Swaps in a minibinder against a Flavobacterium response regulator

The target is a response regulator from Flavobacterium.

Target sequence: MEILLIDDDQDDVEIFIDALDQVGENFMICSSVDSISALHQLSFSNKLPDVIFLDINMPRMDGYEFIKEVKNIERLKDLDIILISNPPEELVIPKISHYQKVRYLAKPASYDSLKNSLSRLLDQS

Starting binder sequence: RRRPLTEKEKKIEKLADEFLDKAEKDGEPEILIDVLKGVFYDLIDDLDFLPDYLDTIRQLKENAIKNGRDPKLIRFYENAEKFAEKAIEVLNQ

This is the structural model for those sequences.
């Protein structure tokens, strides 16, 4: 399973990579700290990830703008995207519910809760 | 180690390098340039993808224009489009 993480916070990226490594086997995990660079990587590559984990709060292009760009490109519109951020689900879902293959996870308070949530989202339990 | 490239592949690799050099000179971040170098390295093994690549770049450009995005970004897409068009011409020779 090929996973792309898009988050401008290096500490969050390290935590997510560590949690994903414990949740499943044979994950290929790539990360990008810049949503614009990630959009261009996806657009210019002949290879697509199986799932994208995406933070909302990023400079220049936030997670909502990134989803809009991806979903407006024919080749990319069916990519599976999981937003992971701090706001409660009820504040985020109305902004994304009209897209196909976009899910939301409010960041869990503990590392163990994060692992359990990732396991459920990726069917690894 | 990369396999020997055909003459067409060498020409297309040079076109990709010229596009990246221009993007870097125009101030695109090094992290994007490094990502795209890896992307174009893989693309050489799948040049039949070039028409899809061109179509995707055209969609990015049209969306950027429609949404009033930064002219620098639109210029970047225009240059990528020119690269893809030239690369397809090389394939069709």
């Amino acid at each position: 399973m090929e996973i792309l993480l898009i988050d401008d916070d290096q500490d969050d990226v390290e935590i997510f990579i560590d949690a994903l490594d414990q949740v499943g086997e044979n994950f290929m995990i790539c990360s990008s700290v810049d949503s614009i660079s990630a959009l261009h990587q996806l657009s210019f590559s002949n290879k697509l990830p199986d799932v994208i984990f995406l933070d909302i709060n990023m400079p220049r292009m936030d997670g909502y703008e990134f989803i809009k760009e991806v979903k407006n490109i024919e080749r990319l519109k069916d990519l599976d995207i999981i937003l992971i951020s701090n706001p409660p689900e009820e504040l985020v879902i109305p902004k994304i519910s009209h897209y196909q293959k976009v899910r939301y996870l409010a960041k869990p308070a503990s590392y163990d809760s994060l692992k359990n949530s990732l396991s459920r989202l990726l069917d690894q339990s | 180690r990369r396999r020997p490239l055909t003459e067409k592949e060498k020409k297309i690799e040079k076109l990709a390098d010229e596009f990246l050099d221009k993007a870097e000179k125009d101030g695109e971040p090094e992290i994007l340039i490094d990502v795209l170098k890896g992307v174009f390295y893989d693309l050489i093994d799948d040049l039949d993808f070039l028409p899809d690549y061109l179509d995707t770049i055209r969609q990015l450009k049209e969306n950027a224009i429609k949404n009033g995005r930064d002219p620098k970004l639109i210029r970047f897409y225009e240059n990528a489009e020119k690269f893809a068009e030239k690369a397809i011409e090389v394939l069709n020779q």

All structures and outcomes described here are computed predictions, not experimental measurements.

1. In terms of predicted binding, Leu32→Phe with Asn67→Leu is a step backward from the starting design. Leu32, in the binder's second helix, rests on the target's Ser37 and His40, and the larger ring also reaches Ile36. Position 67, in the third helix, only grazes the target with either side chain. Binder Val39 loses touch with target Ser45, but the contacts offer no clear reason for the loss. The starting sequence remains the working design.

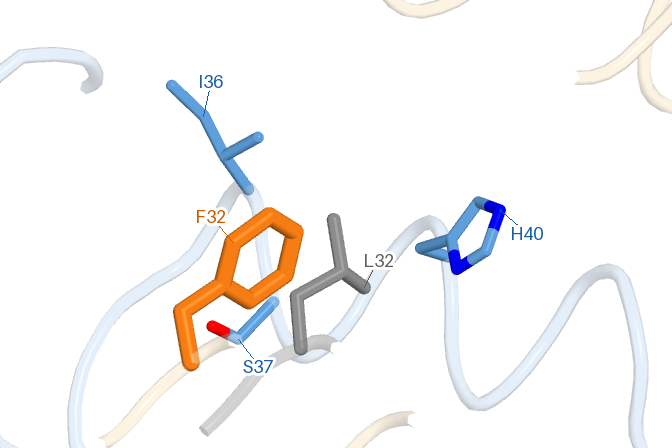
Leu32→Phe beside target Ile36, Ser37 and His40, with the old side chain gray, the new one orange and the target's residues blue. In every panel, a dashed line is a polar contact in that particular model; the text counts only contacts that most of the models share.

2. Introduced together, Val35→Asp, Asp52→Glu and Tyr53→Phe produce a predicted gain in binding. Asp35 lies against the target's Gln41, as valine did, and Phe53 keeps the tyrosine's contact with target Phe44. In the third helix, Glu52 reaches target Arg75, where the shorter aspartate had no steady partner. Binder Glu28 also gains a salt bridge to target Arg60. Better charge pairing may contribute, though no swap can be credited alone. All three enter the working design.

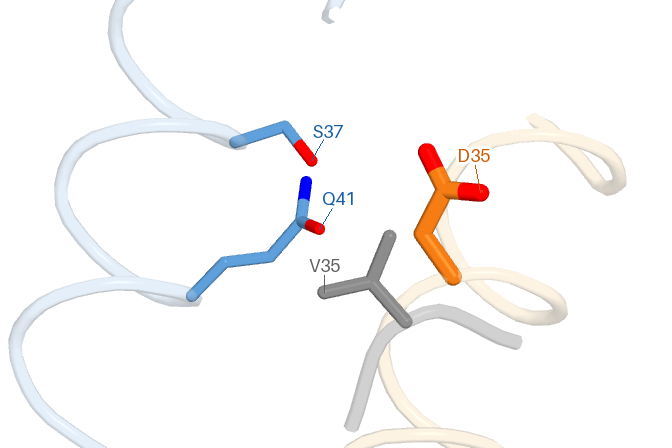
Val35→Asp with target Ser37 and Gln41.

3. With Phe49→Lys, Thr56→Val and Arg69→Glu, the binder is expected to bind far less avidly, and no reliable complex emerges. Phe49 had spread across the target's Phe44, Ser45, Asn46 and Arg75, Thr56 had rested on Ser43, and the binder's loop residue Arg69 had paired with target Glu65. The variant removes a broad ring and puts like charges near both Arg75 and Glu65, any of which could hurt. It is dropped.

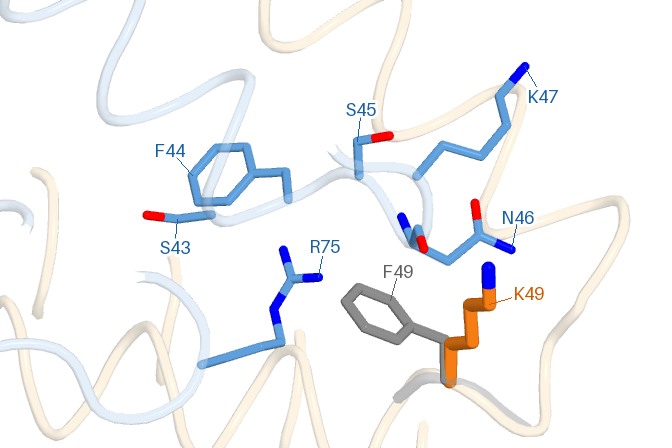
Phe49→Lys laid onto the earlier pose, near target Phe44, Ser45, Asn46 and Arg75.

4. For modelled binding, Thr56→Val alone is a step backward from the working design. Valine has nearly the shape of threonine and still sits on the target's Ser43. Elsewhere, contacts with target Ile36 and Glu69 appear, while binder Asp35 leaves Gln41 and binder Asn63 loses its hydrogen bond to the backbone of Asn72. A hydroxyl probably suits this partly polar spot better than a methyl group, and Thr56 stays.

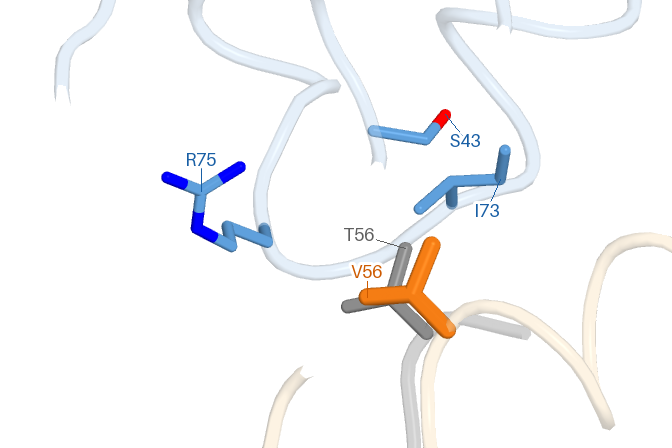
Thr56→Val among target Ser43, Ile73 and Arg75.

5. Placed in the working design, Ile57→Leu and Leu60→Met produce a predicted loss in binding. Both sit in the third helix. Leu57 meets the target's Phe44 as isoleucine did, and Met60 keeps the leucine's contacts with target Leu39 and Ile73 while adding Ser43. The contacts do not account for the loss, although flexible methionine may fit this hydrophobic patch less snugly. Neither swap is kept.

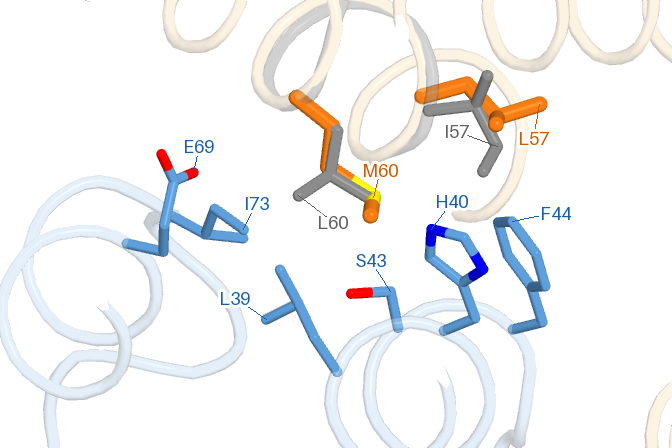
Leu60→Met and Ile57→Leu with target Leu39, Ser43, Phe44 and Ile73.

6. With Glu52→Asp and Gln59→Leu, the binder may well bind less avidly, according to the prediction. The shortened acid no longer reaches the target's Arg75. Leu59 lies on target Ile73 but cannot make the glutamine's hydrogen bond to the backbone of Glu74, and binder Asn63 loses its bond to Asn72 as well. Binder Leu60 trades Ile73 for Phe44. The new hydrophobic contacts apparently fail to repay the lost polar ones, and the working design stands.

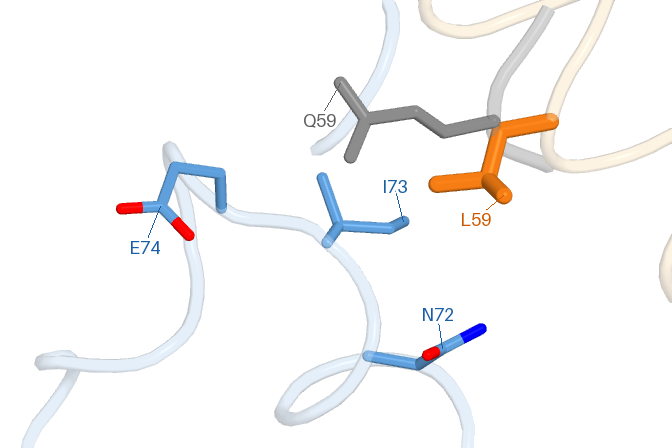
Gln59→Leu beside target Asn72, Ile73 and Glu74.

7. In terms of computed binding, Ile31→Phe with Ala84→Gly is an improvement over the working design. Ile31, in the second helix, had no steady partner, whereas the phenylalanine reaches the target's Val33. Neighbouring binder Leu32 gives up target Asp34. Position 84, in the fourth helix, has no lasting target contact before or after. The added hydrophobic contact is a plausible cause, but an indirect effect of the glycine cannot be excluded. Both swaps are carried forward.

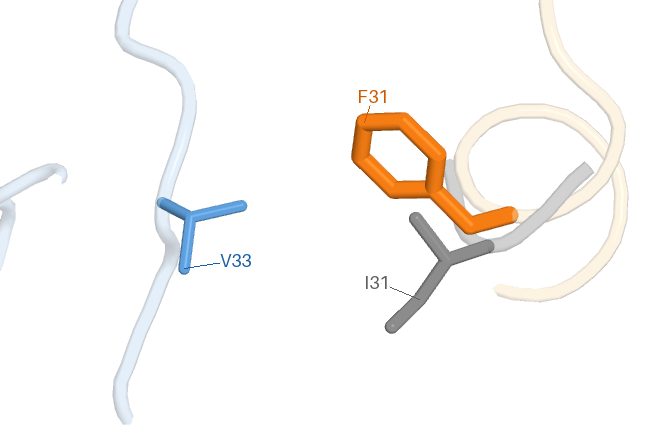
Ile31→Phe with target Val33.

8. Introduced into the working design, Phe49→Leu and Phe53→Tyr produce a loss in modelled binding. Leu49 holds none of the ring's contacts with the target's Ser45, Asn46 and Arg75, while Tyr53 still meets target Phe44. The binder also shifts on the target, and its Asp35 and Val39 both leave Gln41. Leucine seems too small to span the surface that Phe49 covers, though the tyrosine may share the blame. Both are discarded.

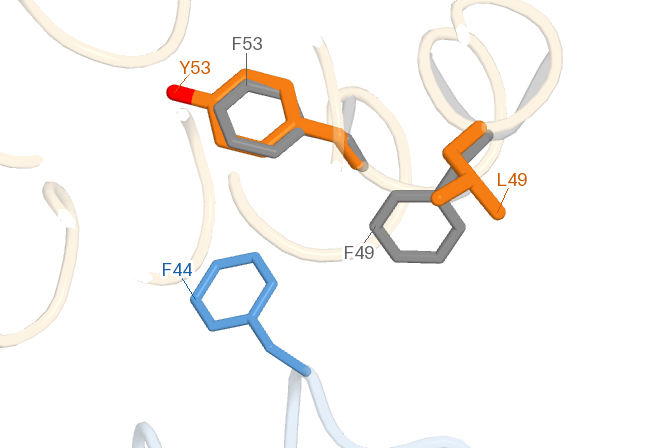
Phe49→Leu and Phe53→Tyr near target Phe44, with the old binder laid onto the new pose.

9. With Asp35→Glu and Phe40→Tyr, the binder is predicted to hold the target less tightly. The longer Glu35 moves from the target's Gln41 to hydrogen bonds with Ser37 and His40. Tyr40 loses the phenylalanine's contact with target Phe44, and binder Phe19 and Leu36 leave that ring too, as Phe49 and Leu60 move onto it. This repacking may cost more than the new bonds return. The working design is unchanged.

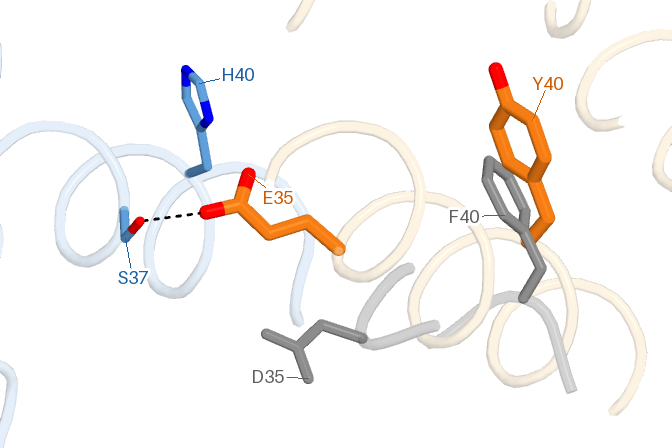
Asp35→Glu and Phe40→Tyr with target Ser37 and His40, the old binder laid onto the new pose.

10. For predicted binding, the combination of Phe31→Leu, Phe53→Leu and Leu60→Arg is a long step backward, leaving no dependable docking arrangement. The binder gives up the rings that met the target's Val33 and Phe44, and places a charge where Leu60 lay against target Leu39 and Ile73. Burying arginine there is probably costly, but its effect cannot be separated from the others. None is retained.

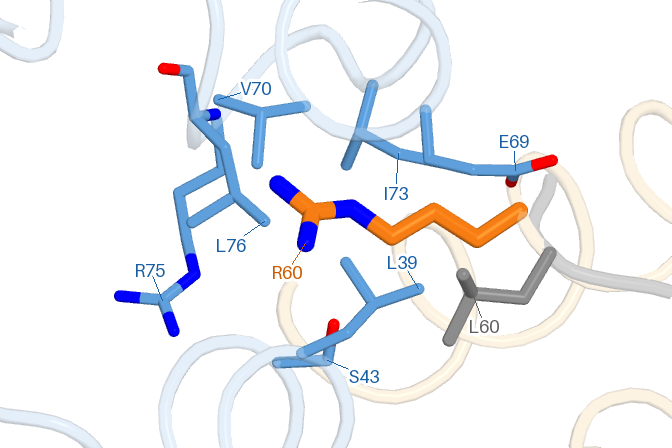
Leu60→Arg laid onto the earlier pose, among target Leu39, Ser43, Glu69 and Ile73.

11. Made in the working design, Leu36→Met and Leu60→Gln produce a large predicted loss in binding, with no trustworthy placement on the target. Leu36, in the second helix, had lain against the target's His40 and Phe44, and Leu60 against Leu39 and Ile73. Methionine preserves hydrophobic character, so the polar amide at position 60 is the likelier culprit, in line with the arginine variant. Both leucines stay.

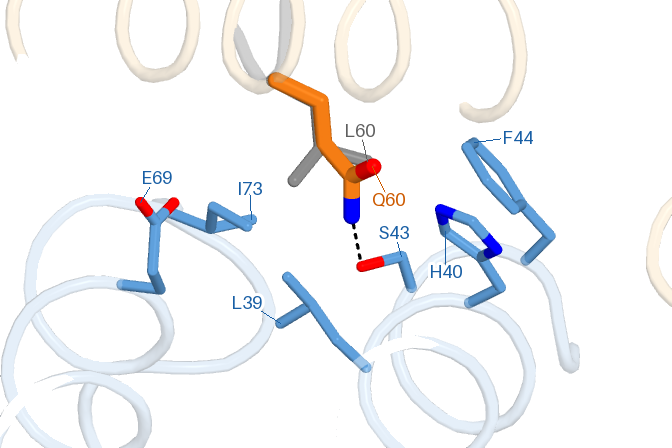
Leu60→Gln with target Leu39, Ser43, Phe44 and Ile73.

12. With Phe49→Ile, Arg69→Lys and Phe76→Tyr, the binder is expected to bind much more weakly, and its position on the target becomes uncertain. Isoleucine removes the ring lying on the target's Ser45, Asn46 and Arg75. Lysine keeps the charge that paired with target Glu69 but changes its geometry. Tyr76, in the fourth helix, adds a hydroxyl where phenylalanine met target His40 and Phe44. Losing Phe49 again coincides with a setback, without being isolated as the cause. The variant is set aside.

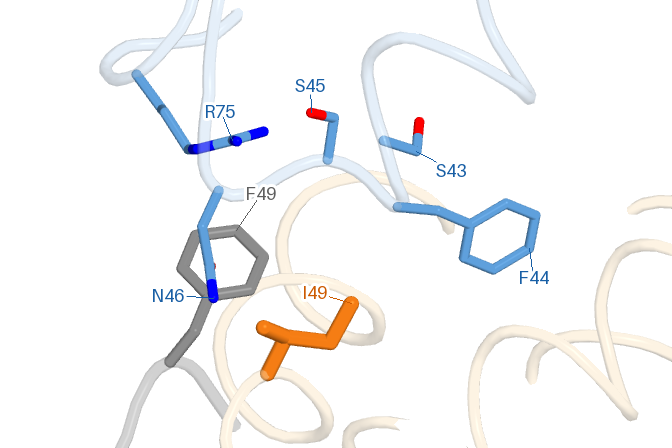
Phe49→Ile near target Phe44, Ser45, Asn46 and Arg75.

13. In terms of modelled binding, Glu28→Trp with Phe76→Ser falls far behind the working design. Glu28, in a binder loop, had only brushed the target's Arg60, and the tryptophan settles on His40. Ser76, however, keeps neither of the ring's contacts with target His40 and Phe44. The small serine probably leaves a gap that the tryptophan cannot make up for. Neither swap is adopted.

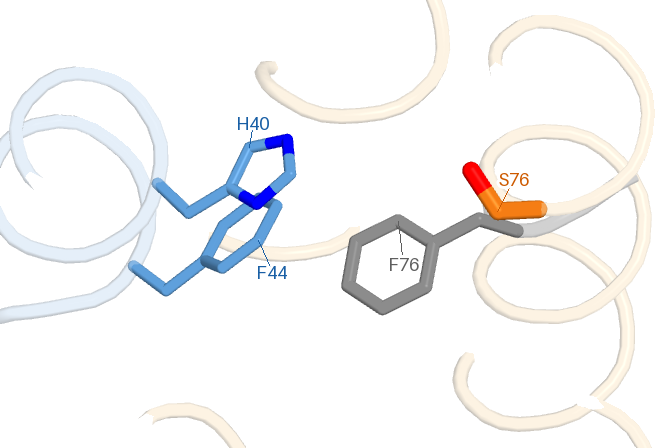
Phe76→Ser with target His40 and Phe44.

14. Introduced alone, Ile57→Ala produces a gain in predicted binding. The isoleucine pressed on the target's Phe44, which alanine hardly reaches. Binder Phe19, Leu36 and Phe40 also leave that ring, while Phe49 moves onto it. Binder Phe31 now meets target Asp34, and Asp35 gains a hydrogen bond to Ser37. Removing bulk may let the helices seat better around Phe44, which would also fit the lack of benefit in the variant carrying Leu57. Ala57 joins the working design.

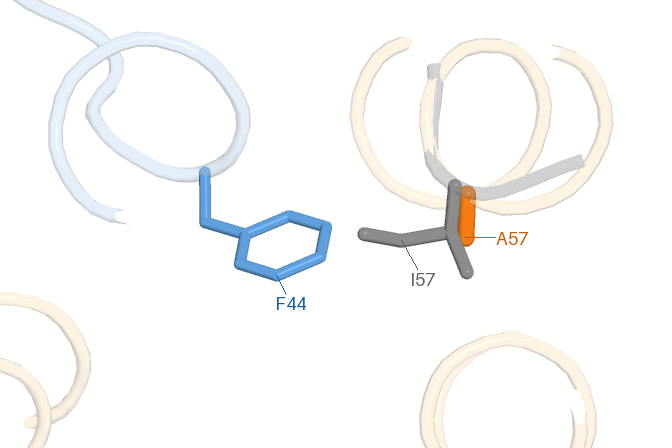
Ile57→Ala with target Phe44.

15. With Phe31→Met, the binder may well bind just as before, by the model's estimate. The ring had rested on the target's Asp34, whereas methionine only skims Val33. Binder Leu32 picks up the Asp34 contact, which may compensate. An aromatic side chain therefore looks dispensable here, but with nothing gained the working design keeps Phe31.

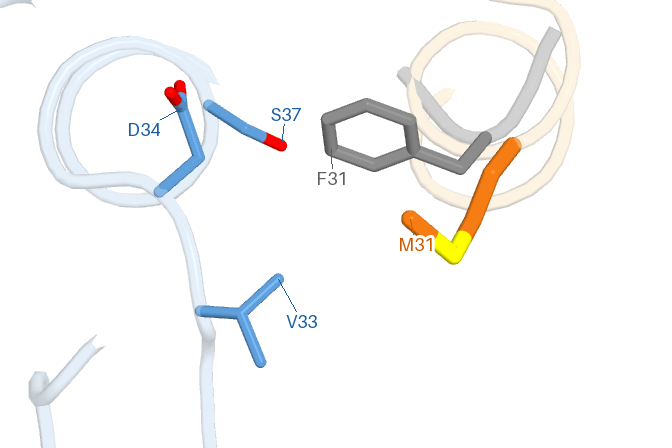
Phe31→Met near target Val33, Asp34 and Ser37.

16. For computed binding, Asp35→Leu, Glu52→Asp and Phe53→Met together are a step backward from the working design. Leu35 still lies on the target's Gln41 but cannot form the aspartate's hydrogen bonds to Ser37 and Gln41. Asp52 scarcely reaches target Arg75, and binder Thr56 loses that residue too. Met53 stays on target Phe44. The weakened polar contacts offer a reasonable explanation, though no swap is tested alone. All three are dropped.

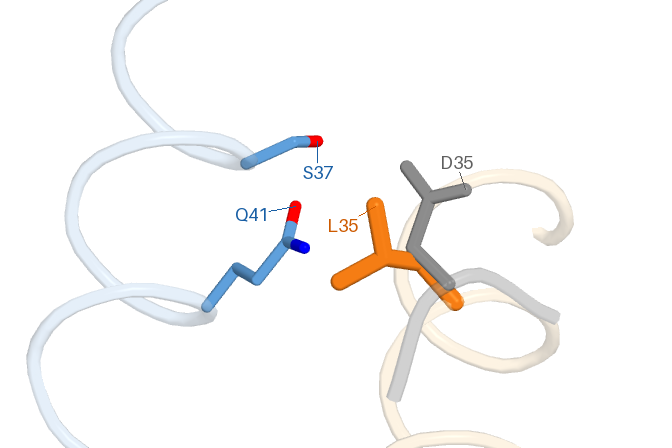
Asp35→Leu with target Ser37 and Gln41.

17. Added to the working design, Phe53→Leu and Gln59→Lys produce a predicted loss in binding. Leu53 maintains contact with the target's Phe44, but without an aromatic face. Lys59 gives up the hydrogen bond to the backbone of target Glu74 and merely brushes Asn72. As in the Leu59 variant, binder Asn63 loses its bond to the Asn72 backbone. A new salt bridge from binder Asp42 to target Lys47 is apparently too little in return, and neither swap is kept.

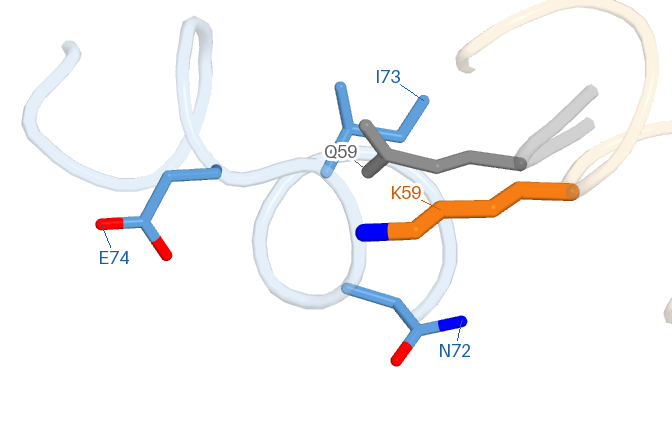
Gln59→Lys beside target Asn72, Ile73 and Glu74.

The best design overall is variant 14, carrying Ile31→Phe, Val35→Asp, Asp52→Glu, Tyr53→Phe, Ile57→Ala and Ala84→Gly. It is predicted to bind far better than the starting design, with a confidently modelled interface.

Final binder sequence: RRRPLTEKEKKIEKLADEFLDKAEKDGEPEFLIDDLKGVFYDLIDDLDFLPEFLDTARQLKENAIKNGRDPKLIRFYENAEKFGEKAIEVLNQ

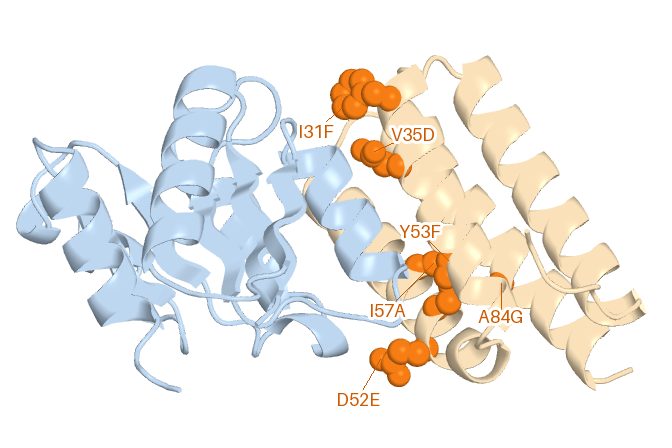
The whole final complex, with the target pale blue, the binder pale orange and the side chains that differ from the start shown as orange spheres.

The predictions favor a hydrophobic centre built around the target's Phe44. On the binder, that means phenylalanines at 49, 53 and 76, with Phe49 also covering target Ser45, Asn46 and Arg75, and Phe76 covering His40. Binder Leu36 rests on His40, Val39 spans Gln41, Phe44 and Ser45, and Leu60 fills the patch formed by Leu39, Phe44 and Ile73. More bulk is not always preferred: alanine outperforms isoleucine at binder position 57, and position 31 accepts either phenylalanine or methionine.

Around this centre, the predictions favor polar side chains of the right length. Binder Asp35 bonds to target Ser37 and Gln41, Glu52 reaches Arg75, and Thr56 sits by Ser43. Binder Gln59 and Asn63 bond to the backbone of target Glu74 and Asn72, and Arg69 pairs with Glu69.

The changes to avoid, on these predictions, are polar or charged residues at binder position 60, loss of the ring at 49 or 76, a shorter acid at 52, valine at 56, and replacements that give up the hydrogen bonds at 35 or 59. Only the preferences at 31, 56 and 57 rest on single swaps, so the others are inferences from swaps made in combination.